# Side-chain swaps in a minibinder for a bacterial nucleoid-associated protein

The target was a bacterial nucleoid-associated protein.

Target sequence: MANMFEMLKQAGQIKKQAGRFQKVLASKICEVSSPDGKISIKVNGKMELLGIDISPDLLLPENKTKLEKMLLHTWQLAQKEIEKIIQEETKNILGDFGNLPF

Starting binder sequence: RREELRQLRAARRDLKELIRELKSYERRFDRFERRQEREARRNGGGGIELRLLSLRRRQSRRSFRAFIRFLERFLEQFEEEEEEVEEEVEEEEA

Co-folded model of the target and the binder:
Amino acid sequence: MANMFEMLKQAGQIKKQAGRFQKVLASKICEVSSPDGKISIKVNGKMELLGIDISPDLLLPENKTKLEKMLLHTWQLAQKEIEKIIQEETKNILGDFGNLPF
Amino acid sequence: RREELRQLRAARRDLKELIRELKSYERRFDRFERRQEREARRNGGGGIELRLLSLRRRQSRRSFRAFIRFLERFLEQFEEEEEEVEEEVEEEEA
């Protein structure tokens, strides 16, 4: 079929754009803080944890449960931000593959 | 024709790997959202809260899921073309 070469070309373009997508996700860095600002988490679009900053006053033994809860909450906020990044970058890639109805 | 089949098979494997990786992101977010729903139920969350969580889940990654479906449909078409080329190679070698 004359379309075999076109399908190989399209597959190569998909592979190339997927590689760019992964690199863009790695470069998209977000920093998310707990509501009181005492915990900050830095992540990228690939869900790689790049840093954690914890206020020293949370490092007291009586704050163990509070610290654990705030870390989980802040991580959940970070996952929501990563989801937004993935959604936005997916739209960019879909635009590169033409005007697909989404 | 044999070299073309080799190229098609390599590209098919690359496409399957990409789809698998993208689906792993979807599974991680889905697991996180299901945890949120369970916590809402345990805290006495009403039907409105659960409905809002469900609606957000369906809409939050709509383009991402559509991209995965696009790749899956392309892979199906790719596999059909690969089968046609395989038959041609078998005929030439027979």

All structures and binding effects here were computed, and would need experiments to confirm them.

## Design 1

The swaps were Leu8→Phe, Leu18→Ala, Phe78→Ala and Glu81→Arg. The old residues had lined the target's Met4, Met7, Leu8, Ala11 and Ala18. The prediction was that binding went down from the start. Phe8 added target Met7 and Arg81 kept it, but both alanines only grazed the target. Lost hydrophobic packing probably outweighed the gain.

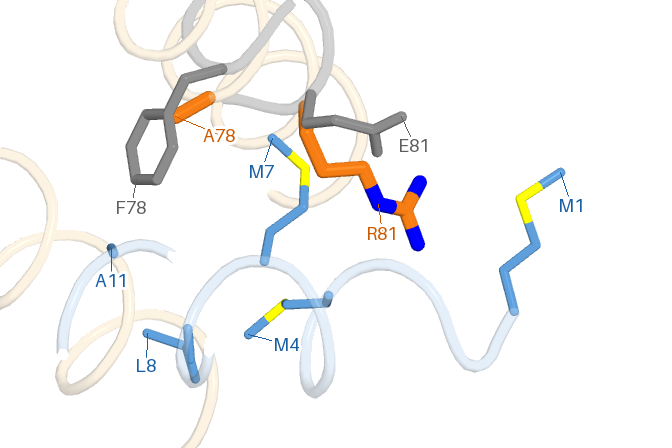
Glu81→Arg and Phe78→Ala near target Met4, Met7 and Ala11, with old side chains gray, new ones orange and target residues blue. Dashes in these pictures mark polar contacts in a single prediction; only those that persist from model to model count as bonds in the text.

## Design 2

Glu21→Leu, Glu33→Leu and Glu84→Ser replaced three binder acids. Glu21 had hydrogen-bonded to target Gln22, Glu33 sat near the like-charged target Glu83, and Glu84 had no lasting partner. Applied to the starting binder, these swaps yielded a looser predicted binder. Leu21 merely rested against Gln22, so losing that hydrogen bond may have cost more than relieving the repulsion returned.

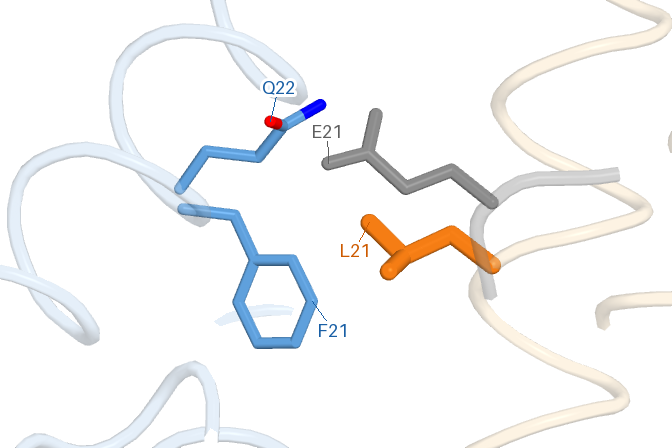
Glu21→Leu beside target Phe21 and Gln22.

## Design 3

Tyr25→Phe removed a hydroxyl from a first-helix ring that had skimmed target Gln22, Lys46 and Met47. The swap seemed favorable to modelled binding and was carried forward. Phe25 settled against target Lys46 and Ile86, and binder Arg28 gained a hydrogen bond to the target's Met47 backbone. Without its polar tip, the ring was probably easier to bury.

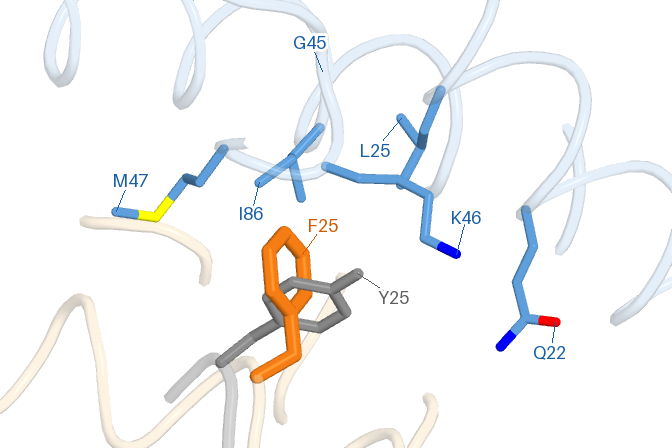
Tyr25→Phe among target Leu25, Lys46, Met47 and Ile86.

## Design 4

Arg62→Glu, Phe64→His, Phe78→Ala and Glu81→Asp altered the second helix. Arg62 had brushed target Gln87, Phe64 met target Phe21 and Ile86, and the other two touched target Met7, with Glu81 also hydrogen-bonding to the Met4 backbone. Predicted binding dropped sharply. No reliable complex emerged to explain why, though removing two hydrophobic rings was a plausible cause.

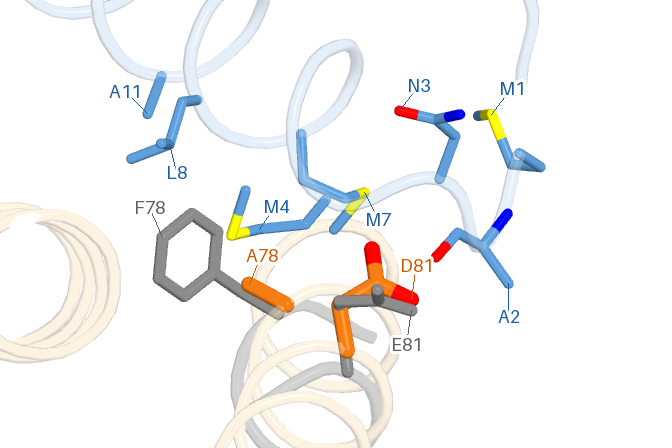
Glu81→Asp and Phe78→Ala, overlaid on the earlier pose near target Met4 and Met7.

## Design 5

Ser60→Ile enlarged a second-helix residue that had hardly reached target Glu83. With this swap, binding was expected to persist about unchanged, and it was not kept. Ile60 lay against target Ile86 and Gln87, but binder Phe29 lost target Ile82 as nearby contacts rearranged. Gains and losses apparently cancelled.

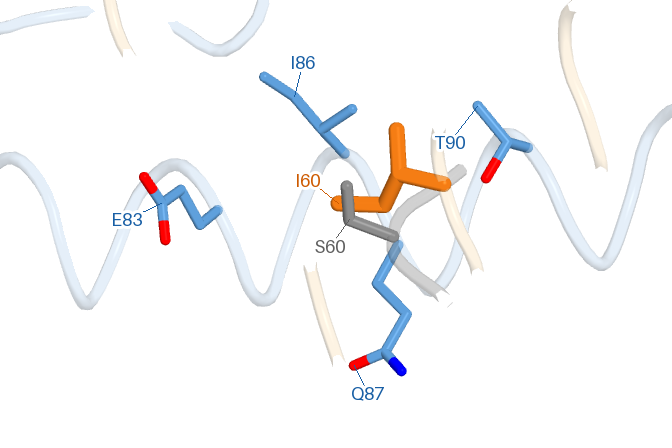
Ser60→Ile near target Glu83, Ile86 and Gln87, with the old binder overlaid on the new pose.

## Design 6

The swaps were Arg28→Lys, Phe64→Leu and Gln77→Arg. Arg28 had bonded to the target's Met47 backbone, Phe64 touched target Phe21 and Ile86, and Gln77 skirted target Met7 and Phe102. The computed call: weakened relative to the best design so far. Lys28 touched Met47 without the hydrogen bond, Arg77 met Phe102, and Leu64 only grazed target Thr90. In these surroundings, leucine may have left a gap.

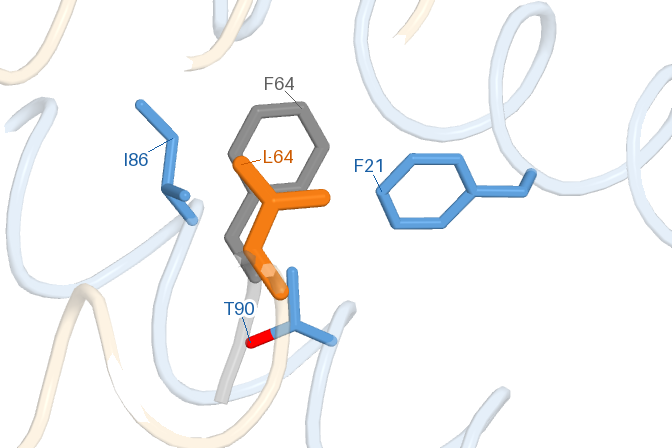
Phe64→Leu facing target Phe21, Ile86 and Thr90.

## Design 7

Leu18→Asn, Phe25→Met, Gln36→Ile and Glu81→Ser came together. On the target, the old residues had respectively met Ala18, Lys46 and Ile86, Gln76 (faintly), and Met4 and Met7. The call was that predicted binding fell steeply. Met25 kept Lys46, Ile36 found no stable partner, and Ser81 lost the backbone hydrogen bond. That loss, and polar Asn18 against nonpolar Ala18, probably contributed.

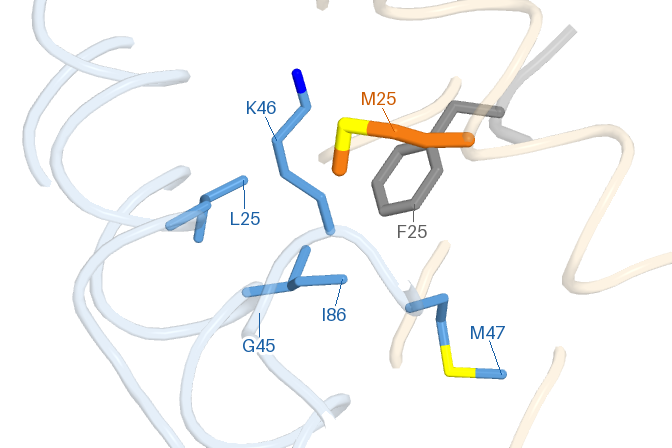
Phe25→Met among target Leu25, Lys46 and Ile86.

## Design 8

The swaps were Gly46→Ser, in a loop clear of the target, Ser63→Leu and Phe74→Tyr. Ser63 had hydrogen-bonded to target Gln87, and Phe74 nestled among target Met7, Gln10, Ala11 and Ile14. Together they yielded a far looser modelled binder. Leu63 reached target Leu94, Tyr74 hydrogen-bonded to Gln10 and the Met7 backbone, and the pose moved. First-helix contacts lost in that shift may have outweighed the new bonds.

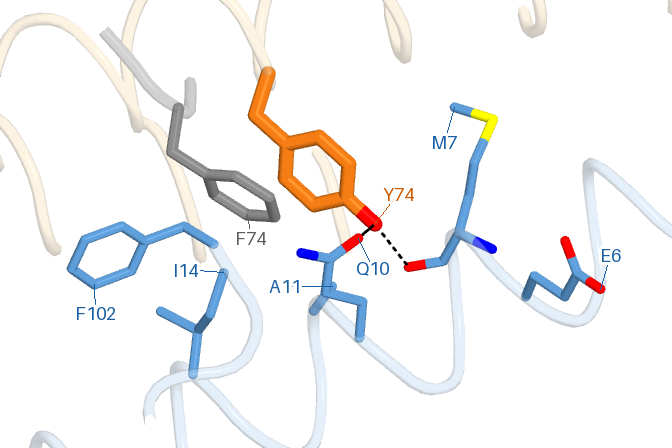
Phe74→Tyr among target Met7, Gln10, Ala11 and Ile14.

## Design 9

Leu18→Ile, Arg28→Lys and Phe32→Val changed the first helix. Leu18 had touched target Ala18, Arg28 the target's Met47 backbone, and Phe32 target Trp75, Gln76 and Gln79. Placed in the best design so far, they appeared favorable to predicted binding, and all were kept. Ile18 spanned target Lys15 and Ala18, while Lys28 and Val32 touched less than their predecessors. Binder Leu15 and Leu22 gained target Ile14 and Phe21, suggesting a better-seated helix.

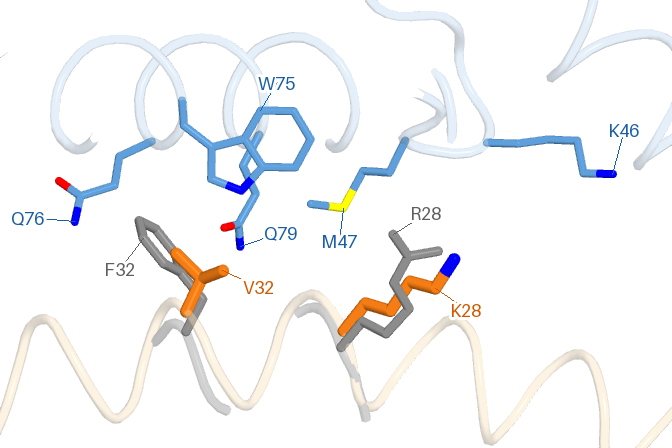
Phe32→Val and Arg28→Lys near target Met47, Trp75, Gln76 and Gln79.

## Design 10

The swaps were Phe25→Glu, Phe29→Tyr, Arg62→His and Phe78→Glu. Phe25 and Phe29 had covered the target patch around Leu25, Met47 and Ile86, Arg62 brushed target Gln87, and Phe78 lay on target Met7 and Leu8. Computed binding dropped a long way. The binder could not be placed reliably, perhaps because two carboxylates now faced greasy surfaces, where shedding water is costly.

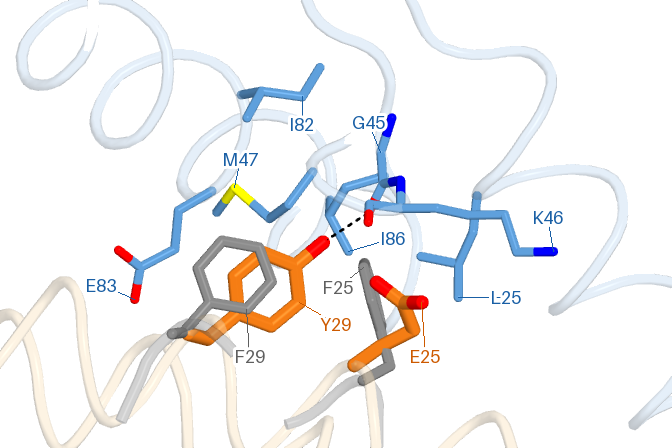
Phe29→Tyr and Phe25→Glu with target Leu25, Met47, Glu83 and Ile86.

## Design 11

Ser60→Ile, Ser63→Leu, Phe64→Leu and Gln77→Arg were combined. The serines had lain by target Glu83 and Thr90, Phe64 on target Phe21 and Ile86, and Gln77 at the interface's edge. The model indicated that binding should strengthen, and all four were carried forward.

Ile60 covered target Ile86 and Gln87, Leu63 target Thr90 and Lys91, and Leu64 target Phe21 and Thr90, while Arg77 stayed peripheral. Each swap had appeared earlier in a design that brought no gain. The three aliphatic neighbors probably worked as a unit, with Ile60 taking over Ile86 from the departed ring.

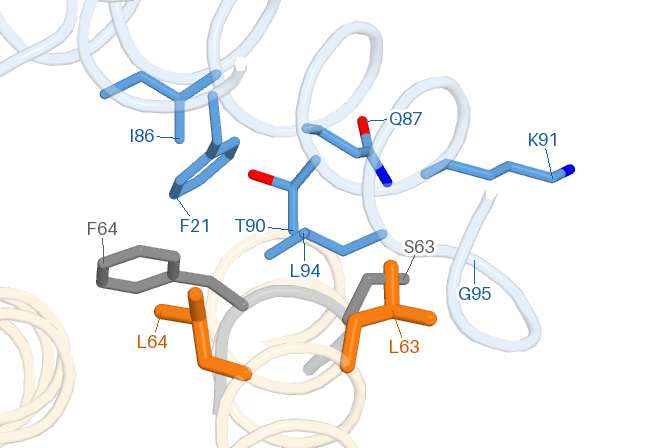
Phe64→Leu and Ser63→Leu facing target Phe21, Thr90 and Lys91.

## Design 12

Glu4→Leu, Leu22→Gln and Leu53→Asp replaced residues resting on target Met4, Phe21 and Lys80, respectively. The predicted binding call: about level with the best design so far, which was retained. Leu4 added target Phe5, Gln22 hydrogen-bonded to the target's own Gln22, and Asp53 formed a salt bridge with Lys80. Losses elsewhere, including binder Phe25's contact with Phe21, may have offset these gains.

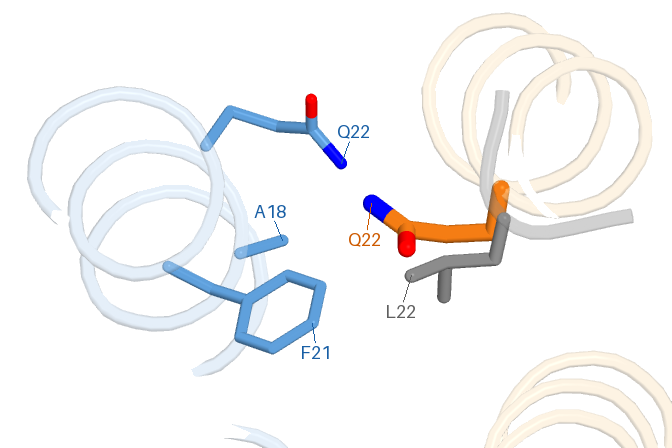
Leu22→Gln beside target Ala18, Phe21 and Gln22.

## Design 13

The swaps were Asp14→Asn, Phe29→Leu and Glu81→Asp. Asp14 had formed a salt bridge with target Lys15, Phe29 touched target Met47, Glu83 and Ile86, and Glu81 met target Asn3, Met4 and Met7. The computed verdict was that binding went down. Neutral Asn14 lost the bridge, Leu29 kept only Met47, and Asp81 only Met7. Even these conservative swaps apparently sacrificed useful charge or reach.

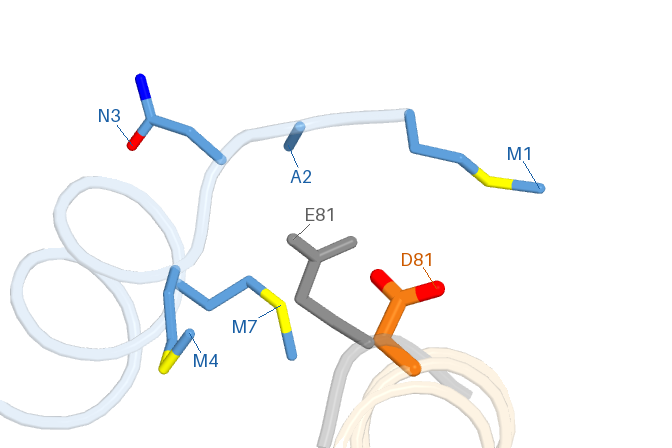
Glu81→Asp near target Asn3, Met4 and Met7.

## Design 14

Glu4→Gln accompanied Leu8→Tyr, Leu64→Tyr and Leu71→Phe. The first two old residues had shared target Met4, Leu64 touched target Phe21 and Thr90, and Leu71 target Ile14. The set yielded a much looser predicted binder. All four positions kept their partners, and Phe71 added target Phe97, so the contacts did not explain so large a decline. Crowding by three new rings was one possibility.

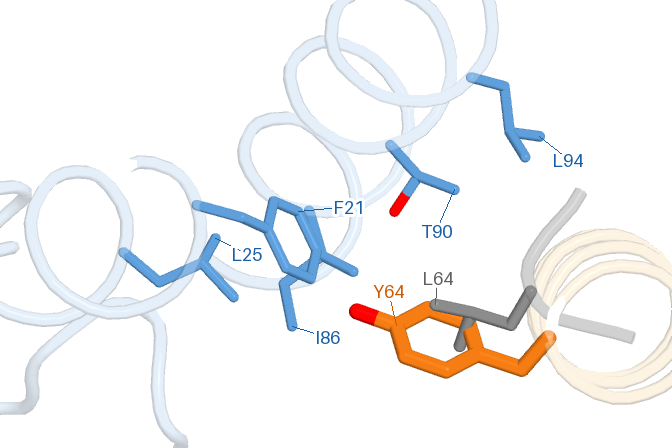
Leu64→Tyr among target Phe21, Leu25, Ile86 and Thr90.

## Design 15

The swaps were Leu15→Trp, Ile18→Glu, Phe67→Ile and Arg77→Met. Leu15 and Ile18 had lined target Ile14, Lys15 and Ala18, Phe67 met target Leu94 and Phe97, and Arg77 grazed target Met7. The combination seemed strongly unfavorable to modelled binding. No dependable pose was found. Added bulk, a buried charge and a missing ring could each have disturbed the hydrophobic face.

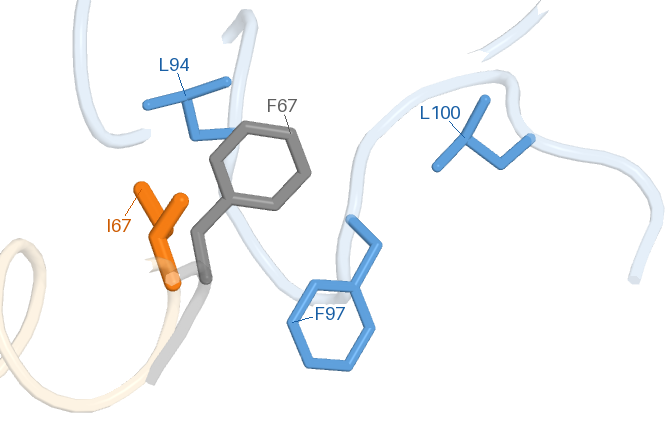
Phe67→Ile, overlaid on the earlier pose near target Leu94, Phe97 and Leu100.

## Design 16

Glu4→Val, Ala11→Phe and Phe67→Tyr came together. Glu4 had rested on target Met4, Ala11 scarcely reached target Leu8 and Ala11, and Phe67 lay against target Leu94 and Phe97. Expected binding dropped. Phe11 pressed onto both its neighbors and Tyr67 added a hydrogen bond to target Gln17, but Val4 lost Met4 and binder Gln7 lost target Leu8. These mixed changes left the cause unclear.

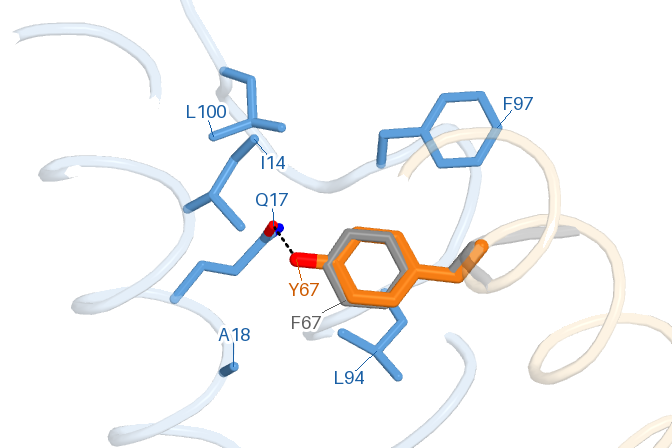
Phe67→Tyr near target Gln17, Leu94 and Phe97.

## Design 17

The swaps were Arg57→Glu, Phe74→Ile and Glu88→Pro. Arg57 had formed a salt bridge with target Glu83, Phe74 sat among target Met7, Gln10, Ala11 and Ile14, and Glu88 had no regular partner. With these applied, binding was predicted to weaken greatly. Glu57 now faced a like charge, and Ile74 only skimmed Gln10 and Ile14. Both probably hurt, and proline may also have frayed the helix.

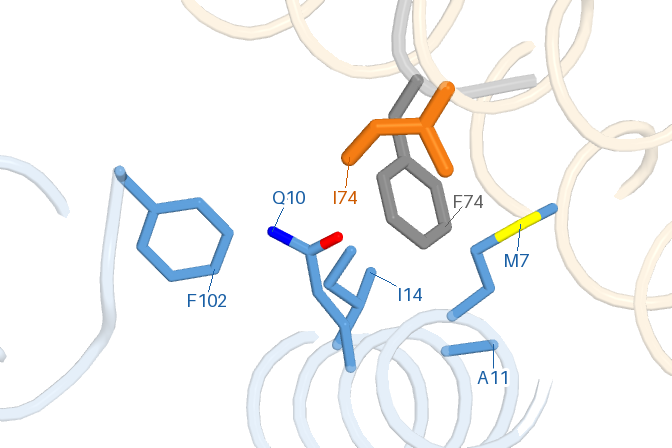
Phe74→Ile among target Met7, Gln10, Ala11 and Ile14.

## Design 18

Glu4→Leu, Leu8→Ala, Leu53→Asp and Glu83→Ala were combined. Glu4 had touched target Met4, Leu8 target Met4 and Leu8, and Leu53 target Lys80, while the binder's Glu83 had no lasting contact. The computed call: improved over the best design so far, so all were kept. Leu4 gathered target Met1, Met4 and Phe5, Ala8 retained Met4, and Asp53 stayed against Lys80. Leu4 and Asp53 had brought no net gain in design 12, so the alanines, or keeping binder Leu22, probably mattered.

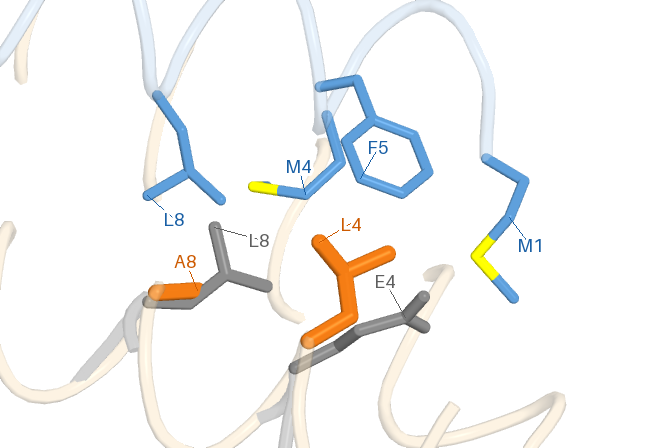
Glu4→Leu and Leu8→Ala beside target Met1, Met4, Phe5 and Leu8.

## What this target wants from a binder

Design 18 was the best overall, with far better predicted binding than the start. It carried the swaps of designs 3, 9, 11 and 18.

Final sequence: RRELLRQARAARRDLKEIIRELKSFERKFDRVERRQEREARRNGGGGIELRLDSLRRRQIRRLLRAFIRFLERFLERFEEEEAEVEEEVEEEEA

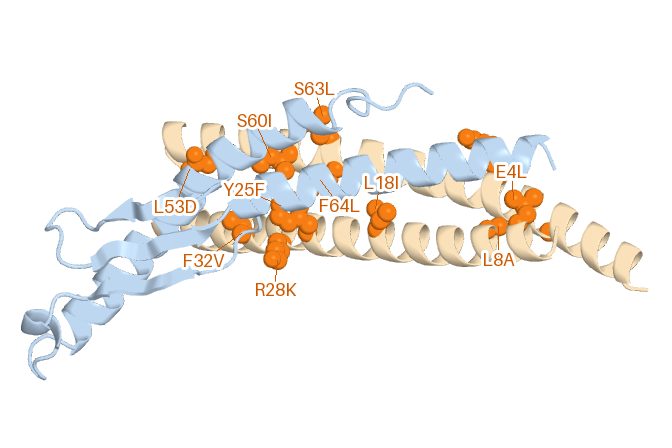
The final complex, with the target pale blue, the binder pale orange and side chains that differ from the start as orange spheres.

The predictions favored a long hydrophobic face across both binder helices. Phenylalanines at 25 and 29 covered the target's Met47 and Ile86 region, Phe67 met target Leu94 and Phe97, and Phe74 and Phe78 lined the target helix from Met4 to Ile14. Aliphatic side chains suited binder positions 4, 15, 18, 22 and 71, and positions 60, 63 and 64 as a group. Around this face, binder Asp14 and Arg57 complemented target Lys15 and Glu83, acids at 49 and 53 faced target Lys80, and Glu81 reached the target's N-terminal end.

The predictions disfavored designs that shrank those five phenylalanines or made them more polar, put polar residues at 18, replaced several interface leucines with rings, shortened Glu81, or broke the salt bridges at 14 and 57. Extra hydrogen bonds were no guarantee of a gain. Only Tyr25→Phe improved predicted binding as a lone swap, so the other preferences remained inferences from combinations.